The target is an acyl-CoA thioesterase from Actinomycetota.

Target sequence: MLTQLPRTPRDTRGASRMAFAHTIRARYGEVDMQGVVFNAHWLTYFDDCATRFFDWLGFAPKETFVSGGGFDFMLVKALVEWKGSAGFDDEIRIDVAPARIGNSSFDLQYSSSVDGRPACDARVTYVLIEPGTSRSREIPAELRSKLEGSRPRAT

Starting minibinder: PRRFRVHPSGLARPLTVTVPEADLSYRTIVFRFRYDEIPSGSLPLDRNSSIFVMLRFSPDGRRVVAVEAFVADADGELHRLPATVEQ

Modelled complex:
């Protein structure tokens, strides 16, 4: 078992390589008068999670999302299921995994929970773009490899 | 695929949302329109603005039962827009 793991030196993320999660605390201004997070504000949470996910993969925002050699990504579609709610000061755990990897586009699956209870799940489609433009580009080999390595096993 | 014309308040022309057949099994579908994709109108937008259009479907996927639109500013703050949909 252990000898089948990738042999990357000093890689402390070997145990977490199969899953990525990010935690967001719901802020006062993000909830409605009923005390729950606005439905559409979840899209902002997913955008933040995508940025953290790429950083975790080794693509730091300040070095990656720059003109002249980097890449950026743009949300173009989201397929959403509202399973529960999150309230003020809740700690929202969002698990992130690639679900589909195309030539210039990819899907991330988001599974969110509050205290283990499902909240909002989404499959979000992104297009890779040249930074500062709307022009799509192919997923570079390094990014593709990292996305494939983060995919859940097919069932 | 199905097409929907969405009319957010403050735009002179509707936004067209095309939903592939494979996506019609979902209850909620969201599309993003960037500033350069948004028709002009009375809505105060800048180059950092985006509009999200959210369609919610009946359980059988045959009808749109709700439409919402939101303006997102550069700081990620969302502002709801009244909207209607032609179906």
């Amino acid at each position: 078992m252990l000898t089948q793991l990738p042999r990357t030196p000093r890689d402390t993320r070997g145990a977490s390589r199969m899953a990525f999660a990010h935690t967001i605390r719901a802020r006062y201004g993000e909830v409605d008068m009923q005390g729950v997070v606005f439905n559409a504000h979840w899209l902002t949470y997913f955008d933040d999670c995508a940025t953290r996910f790429f950083d975790w993969l080794g693509f730091a925002p300040k070095e990656t999302f720059v003109s002249g050699g980097g890449f950026d990504f743009m949300l173009v579609k989201a397929l959403v299921e509202w399973k529960g709610s999150a309230g003020f000061d809740d700690e929202i755990r969002i698990d992130v995994a690639p679900a589909r990897i195309g030539n210039s586009s990819f899907d991330l699956q988001y599974s969110s929970s509050v205290d283990g209870r499902p909240a909002c799940d989404a499959r979000v489609t992104y297009v890779l773009i040249e930074p500062g433009t709307s022009r799509s580009r192919e997923i570079p080999a390094e990014l593709r490899s990292k996305l494939e390595g983060s995919r859940p096993r097919a069932t | 695929p199905r097409r929907f014309r969405v009319h957010p308040s403050g735009l002179a022309r509707p936004l067209t949302v095309t939903v592939p057949e494979a996506d019609l099994s979902y209850r909620t579908i969201v599309f993003r329109f960037r500033y350069d994709e948004i028709p002009s109108g009375s809505l105060p937008l800048d180059r950092n603005s985006s509009i999200f259009v959210m369609l919610r479907f009946s359980p059988d996927g045959r009808r749109v039962v709700a439409v919402e639109a939101f303006v997102a500013d550069a700081d990620g703050e969302l502002h709801r827009l009244p909207a209607t949909v032609e179906q």

None of these binders has been made or tested; the structures and the effects on binding are all computed.

The first mutant has leucine in place of the binder's Met54 and glutamine in place of Gly76, and the predicted change in binding is negligible. Met54, on a strand, rests against the target's Ala40 and Trp82, while Gly76 only grazes Thr44. Neither replacement holds a steady contact, so these interactions seem dispensable. The starting design remains the current lead.

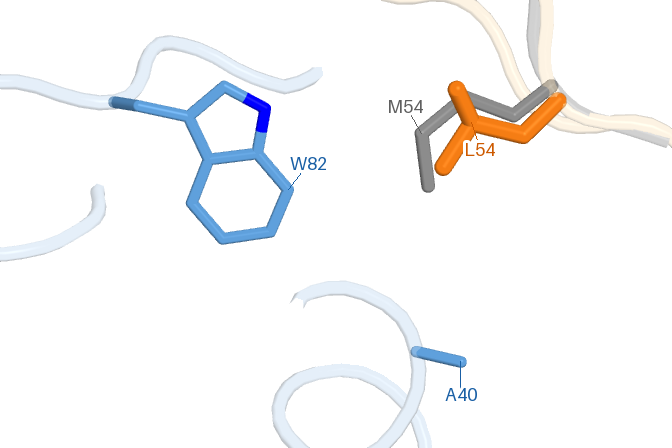
Leucine in place of Met54 near the target's Ala40 and Trp82, with the old side chain gray, the new one orange and target residues blue. Throughout, dashed lines are the polar contacts of just the one model drawn; only those that persist from model to model count as bonds in the text.

If proline goes in place of Arg27, the target is expected to find the binder a tighter partner. This loop arginine hardly reaches the target's Val80, whereas proline sits against Glu81. Its ring restricts the backbone and may steady the loop leading into the binder's third strand, which pairs with a target strand. This mutant becomes the current lead.

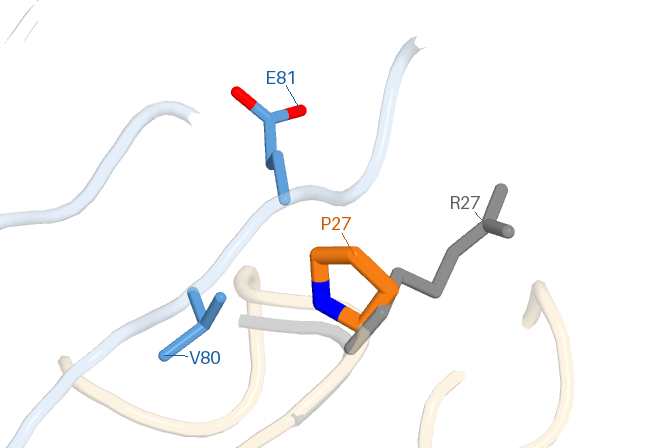
Proline in place of Arg27, with the target's Val80 and Glu81.

With alanine in place of Tyr26, the modelled interface is about as stable as before. Alanine still touches the target's Leu79 from this loop, suggesting that the aromatic ring adds little in this setting. The lead keeps tyrosine.

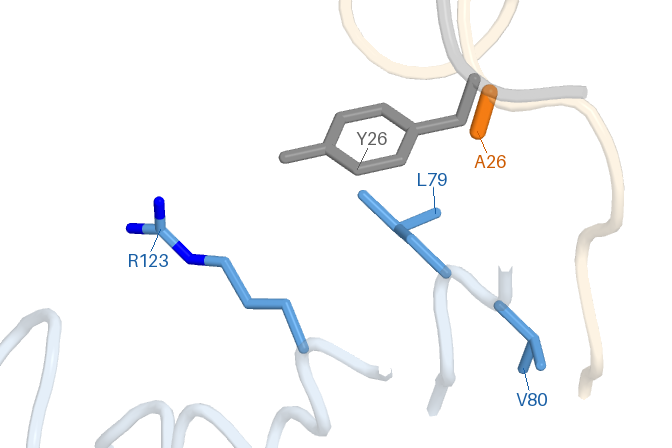
Alanine in place of Tyr26, with the target's Leu79, Val80 and Arg123.

Given serine in place of Tyr26, the binder is predicted to bind much as before. This small polar residue also reaches the target's Leu79, and although the binder's Arg32 loses contact with Val76 of the target, that carries no evident cost. Tyrosine again stays.

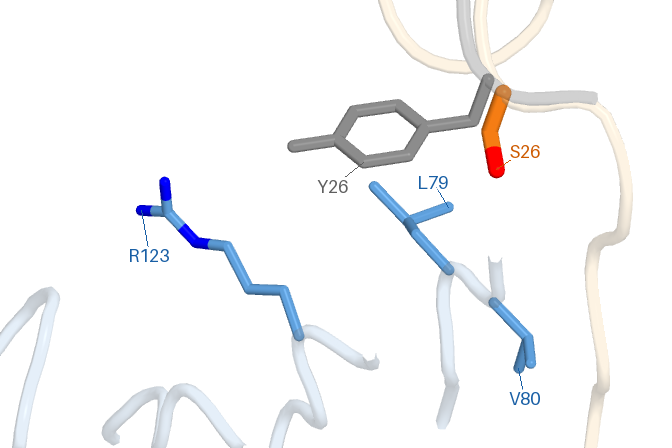
Serine in place of Tyr26, with the target's Leu79, Val80 and Arg123.

For glycine in place of Asp23 together with lysine in place of Phe70, the prediction is a large decrease in binding. In the lead, the helical Asp23 forms a salt bridge with the target's Lys77 and touches Leu79, while Phe70, on a strand, covers Ala40. The mutant cannot be placed reliably on the target. Losing the charge pair, loosening the helix or putting a charge against a nonpolar spot could each contribute. Both mutations are dropped.

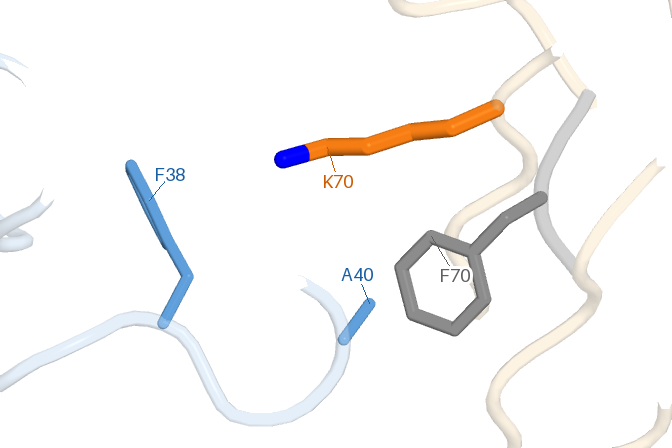
Lysine in place of Phe70, with the target's Phe38 and Ala40.

Put lysine in place of Pro27, and the target is expected to find a far looser partner. Lysine makes a salt bridge with the target's Glu81 and touches Leu79, but the binder's Asp23 loses Lys77 and Leu79, and its Tyr26 loses Leu79 too. I infer that holding this loop in shape matters more than the new charge pair. Proline stays.

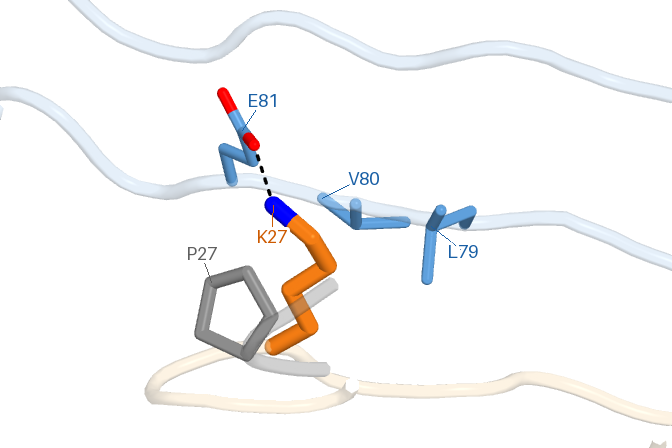
Lysine in place of Pro27, with the target's Leu79, Val80 and Glu81.

With glutamate in place of Arg32 and leucine in place of Phe52, the modelled interface is much less stable. Arg32, on the pairing strand, lies along the target's Met74, Leu75 and Val76, with a backbone hydrogen bond to Val76; glutamate retains only the Leu75 contact. On another strand, leucine scarcely reaches the target's Leu43, which Phe52 covers. A new hydrogen bond from the binder's Asp36 to the target's Ser134 does not compensate. Either mutation could be responsible, and neither is kept.

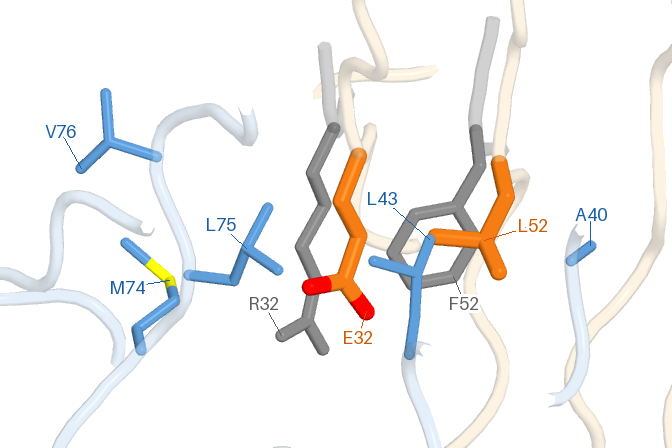
Glutamate in place of Arg32 and leucine in place of Phe52, with the target's Leu43, Met74, Leu75 and Val76.

With arginine in place of Ala72, the binder is predicted to bind more readily. Alanine has no lasting contact from this strand, but arginine is long enough to form a salt bridge with Asp47 on a target helix. The binder's Leu78 also gains contact with the target's His41. The added charge pair is the likeliest explanation, and this mutant is now the current lead.

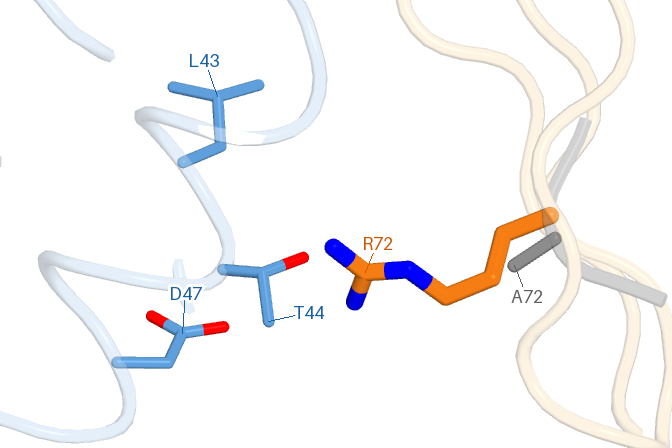
Arginine in place of Ala72, with the target's Leu43, Thr44 and Asp47.

For glutamate in place of Pro20 and isoleucine in place of Leu78, the computed change is an increase in binding. Pro20, in a loop, just brushes the target's Lys77, and glutamate makes no stable contact. Isoleucine, whose branched shape suits a strand, keeps the target's Ala40 and His41 and adds Phe38. Elsewhere, the binder's Tyr26 now touches the target's Val80 and hydrogen-bonds to Gln109. The credit cannot be divided, and both mutations enter the lead.

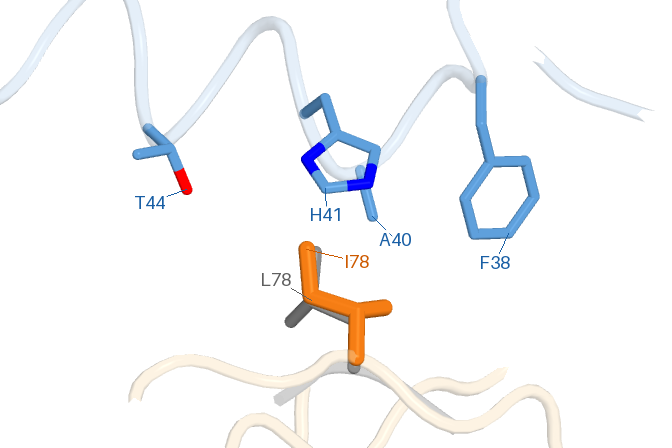
Isoleucine in place of Leu78, with the target's Phe38, Ala40, His41 and Thr44.

If histidine goes in place of Arg32, the target should find an essentially unchanged partner, by prediction. Histidine gives up side-chain packing with the target's Met74 and Val76, but still touches Leu75, hydrogen-bonds to its backbone and preserves the backbone bond to Val76. The glutamate mutant lacks that last bond, so strand pairing may matter more here than a positive charge. Arginine stays.

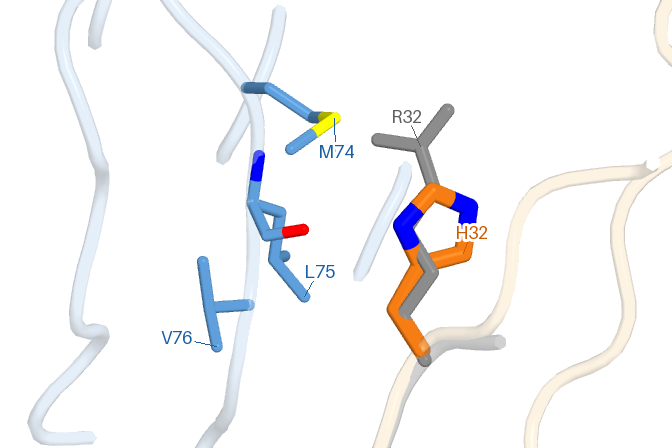
Histidine in place of Arg32, with the target's Met74, Leu75 and Val76.

With glutamate in place of Asp23 and tyrosine in place of Phe31, the modelled interface is less stable. Glutamate keeps the salt bridge to the target's Lys77 and the Leu79 contact, and tyrosine lies against Lys77 as phenylalanine does. The binder's Thr28 gains a hydrogen bond to the target's Trp82, but its Tyr26 loses Val80 and Gln109. That indirect loss may explain the result, though I cannot assign it to either mutation. Both are set aside.

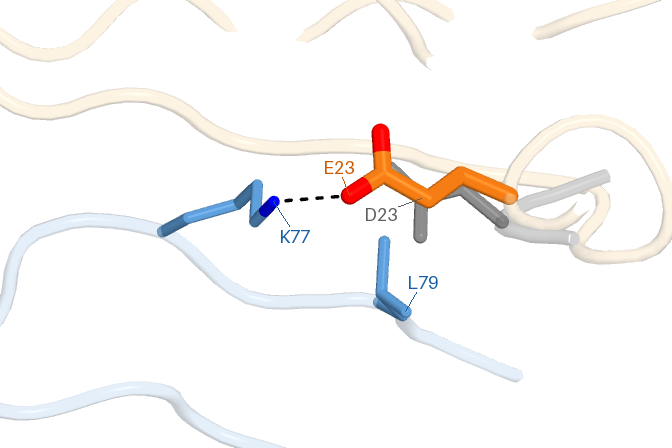
Glutamate in place of Asp23, with the target's Lys77 and Leu79.

Carrying histidine in place of Arg80, the binder is predicted to bind about as readily. From its strand, arginine leans on the target's Phe38, while the shorter histidine only skims Phe38 and Ala40. This contact seems to contribute little, and the lead is unchanged.

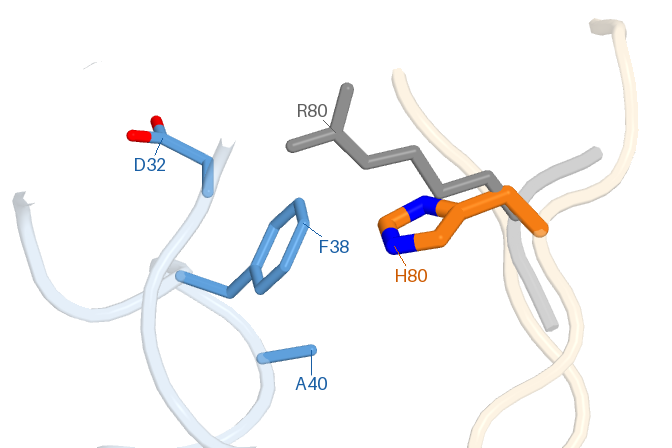
Histidine in place of Arg80, with the target's Asp32, Phe38 and Ala40.

For methionine in place of Phe31, no appreciable change in binding is predicted. Both residues reach from the pairing strand to the target's Lys77, whose long aliphatic stem probably needs only a nonpolar neighbor. Phenylalanine is retained.

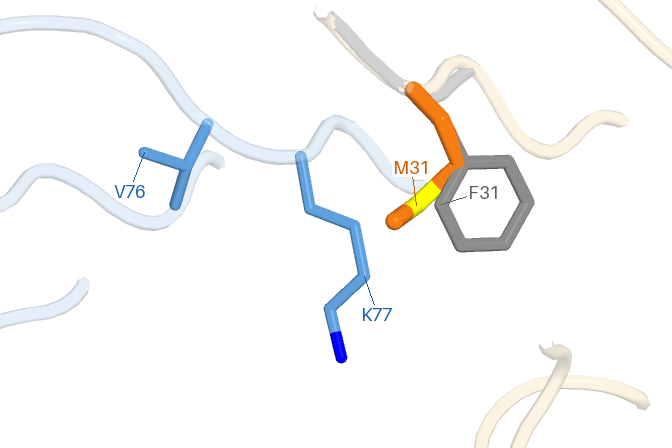
Methionine in place of Phe31, with the target's Val76 and Lys77.

With tryptophan in place of Thr28, the target is expected to find much the same partner. Both residues make a backbone hydrogen bond to the target's Val80 and touch Val80 and Trp82. The extra bulk finds no new partner, so the backbone may do most of the work. Threonine stays.

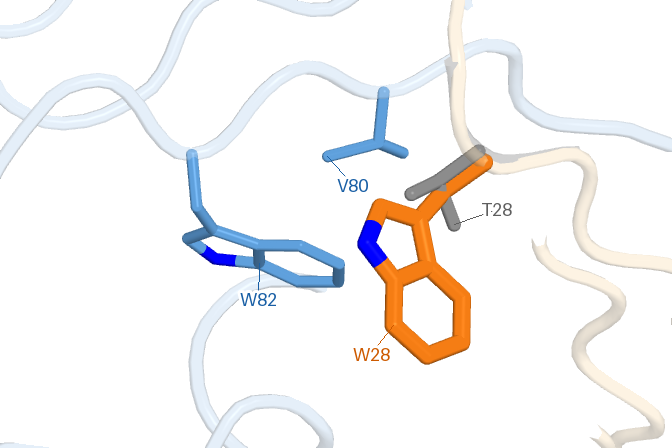
Tryptophan in place of Thr28, with the target's Val80 and Trp82.

After glutamine goes in place of Val30, the computed interface is less stable. The backbone hydrogen bond to the target's Ala78 survives and glutamine reaches Leu43, but the binder's Met54 loses the target's Trp82. A long polar side chain probably fits this nonpolar stretch less well than the compact, strand-favoring valine, which the lead keeps.

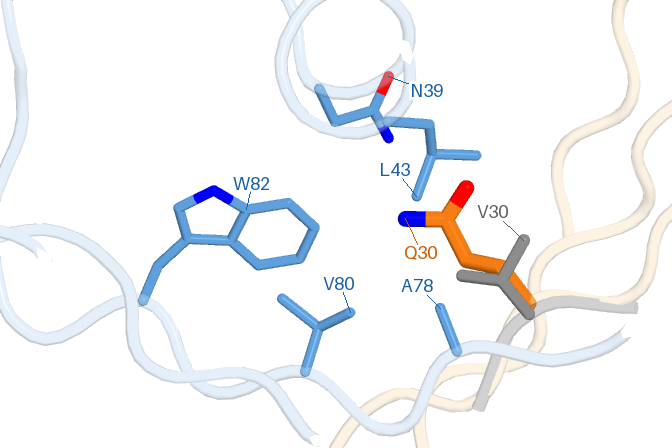
Glutamine in place of Val30, with the target's Leu43, Ala78 and Trp82.

With histidine in place of Phe70, the binder is predicted to bind as before. Histidine still covers the target's Ala40, and the binder's Met54 trades the target's Trp82 for Ala40. A smaller, more polar ring apparently suffices, but the lead keeps phenylalanine.

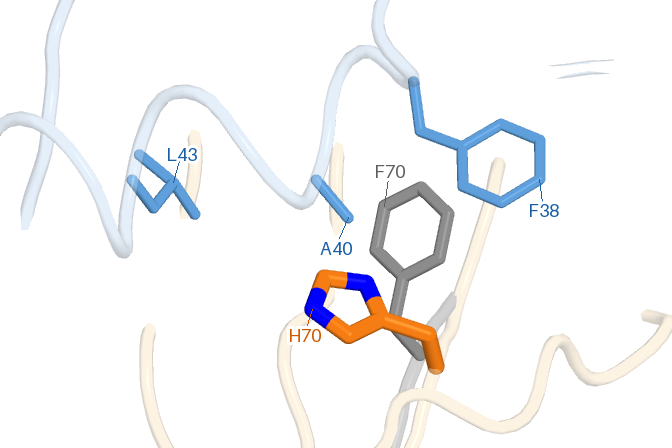
Histidine in place of Phe70, with the target's Phe38, Ala40 and Leu43.

For phenylalanine in place of Arg34, the predicted change in binding is negligible. At this end of the pairing strand, arginine touches the target's Met74 and Ser134. Phenylalanine keeps only Met74, and the binder's Arg32 loses its own contact with that methionine. The ring may make up the difference, but the mutation is not adopted.

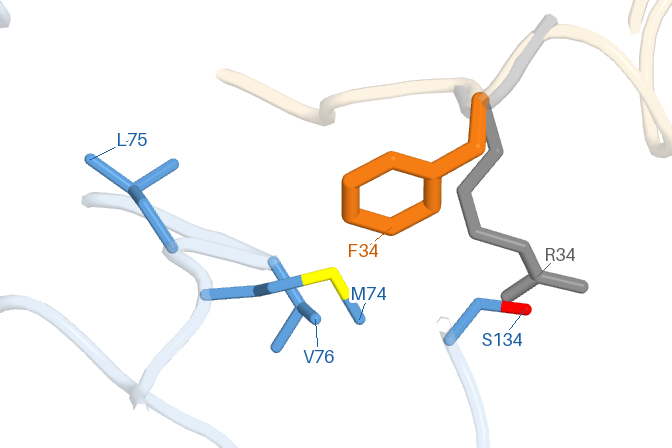
Phenylalanine in place of Arg34, with the target's Met74 and Ser134.

If isoleucine goes in place of Tyr26, the target is expected to find a looser partner. Isoleucine keeps the target's Leu79 and Val80 but has no hydroxyl to bond with Gln109. Alanine and serine are tolerated in an earlier lead that lacks this bond, so tyrosine seems to matter once it can reach Gln109. It stays.

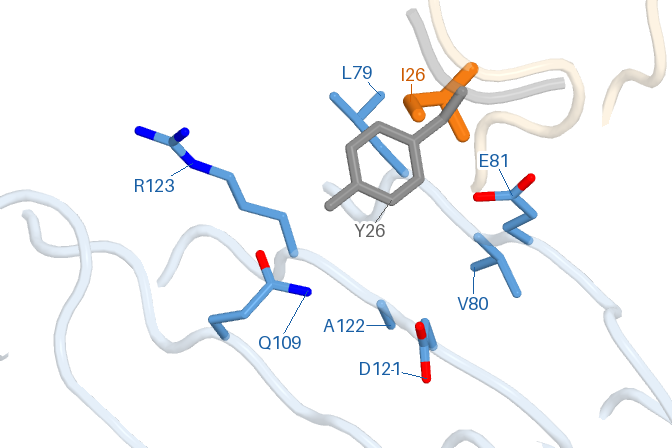
Isoleucine in place of Tyr26, with the target's Leu79, Val80 and Gln109.

The best design overall carries Glu20, Pro27, Arg72 and Ile78. It is predicted to bind far better than the starting design, with a confidently modelled interface.

Final sequence: PRRFRVHPSGLARPLTVTVEEADLSYPTIVFRFRYDEIPSGSLPLDRNSSIFVMLRFSPDGRRVVAVEAFVRDADGEIHRLPATVEQ

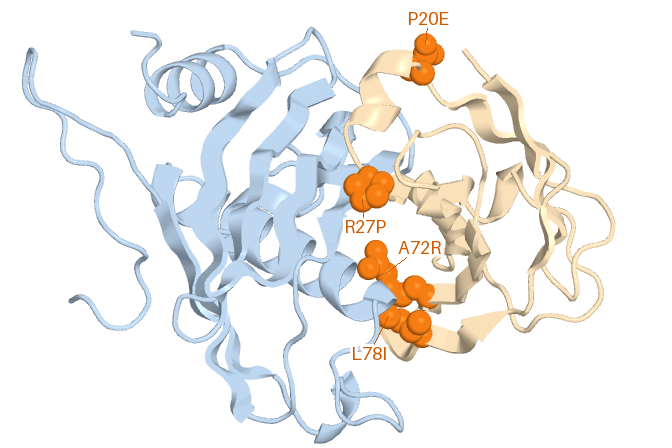
The final complex, with the target pale blue, the binder pale orange and side chains that differ from the start as orange spheres.

The predictions favor a binder strand whose residues 28, 30 and 32 pair through the backbone with the target's Val80, Ala78 and Val76. A compact nonpolar residue suits position 30, while 28, 31 and 34 allow some variety. Ahead of that strand, they favor proline at 27, a tyrosine at 26 that reaches the target's Gln109, and aspartate at 23 opposite Lys77. Against the target's helical face, they favor arginine at 72 for Asp47, a ring at 70 over Ala40, phenylalanine at 52 over Leu43 and isoleucine at 78 beside Phe38, though the evidence for 23, 52 and 78 comes only from double mutants.

They argue against lysine at 27, glutamine at 30 and isoleucine at 26, and against the pairs Gly23 with Lys70, Glu32 with Leu52, and Glu23 with Tyr31. A new contact is not expected to help if it unsettles those already holding the binder in place.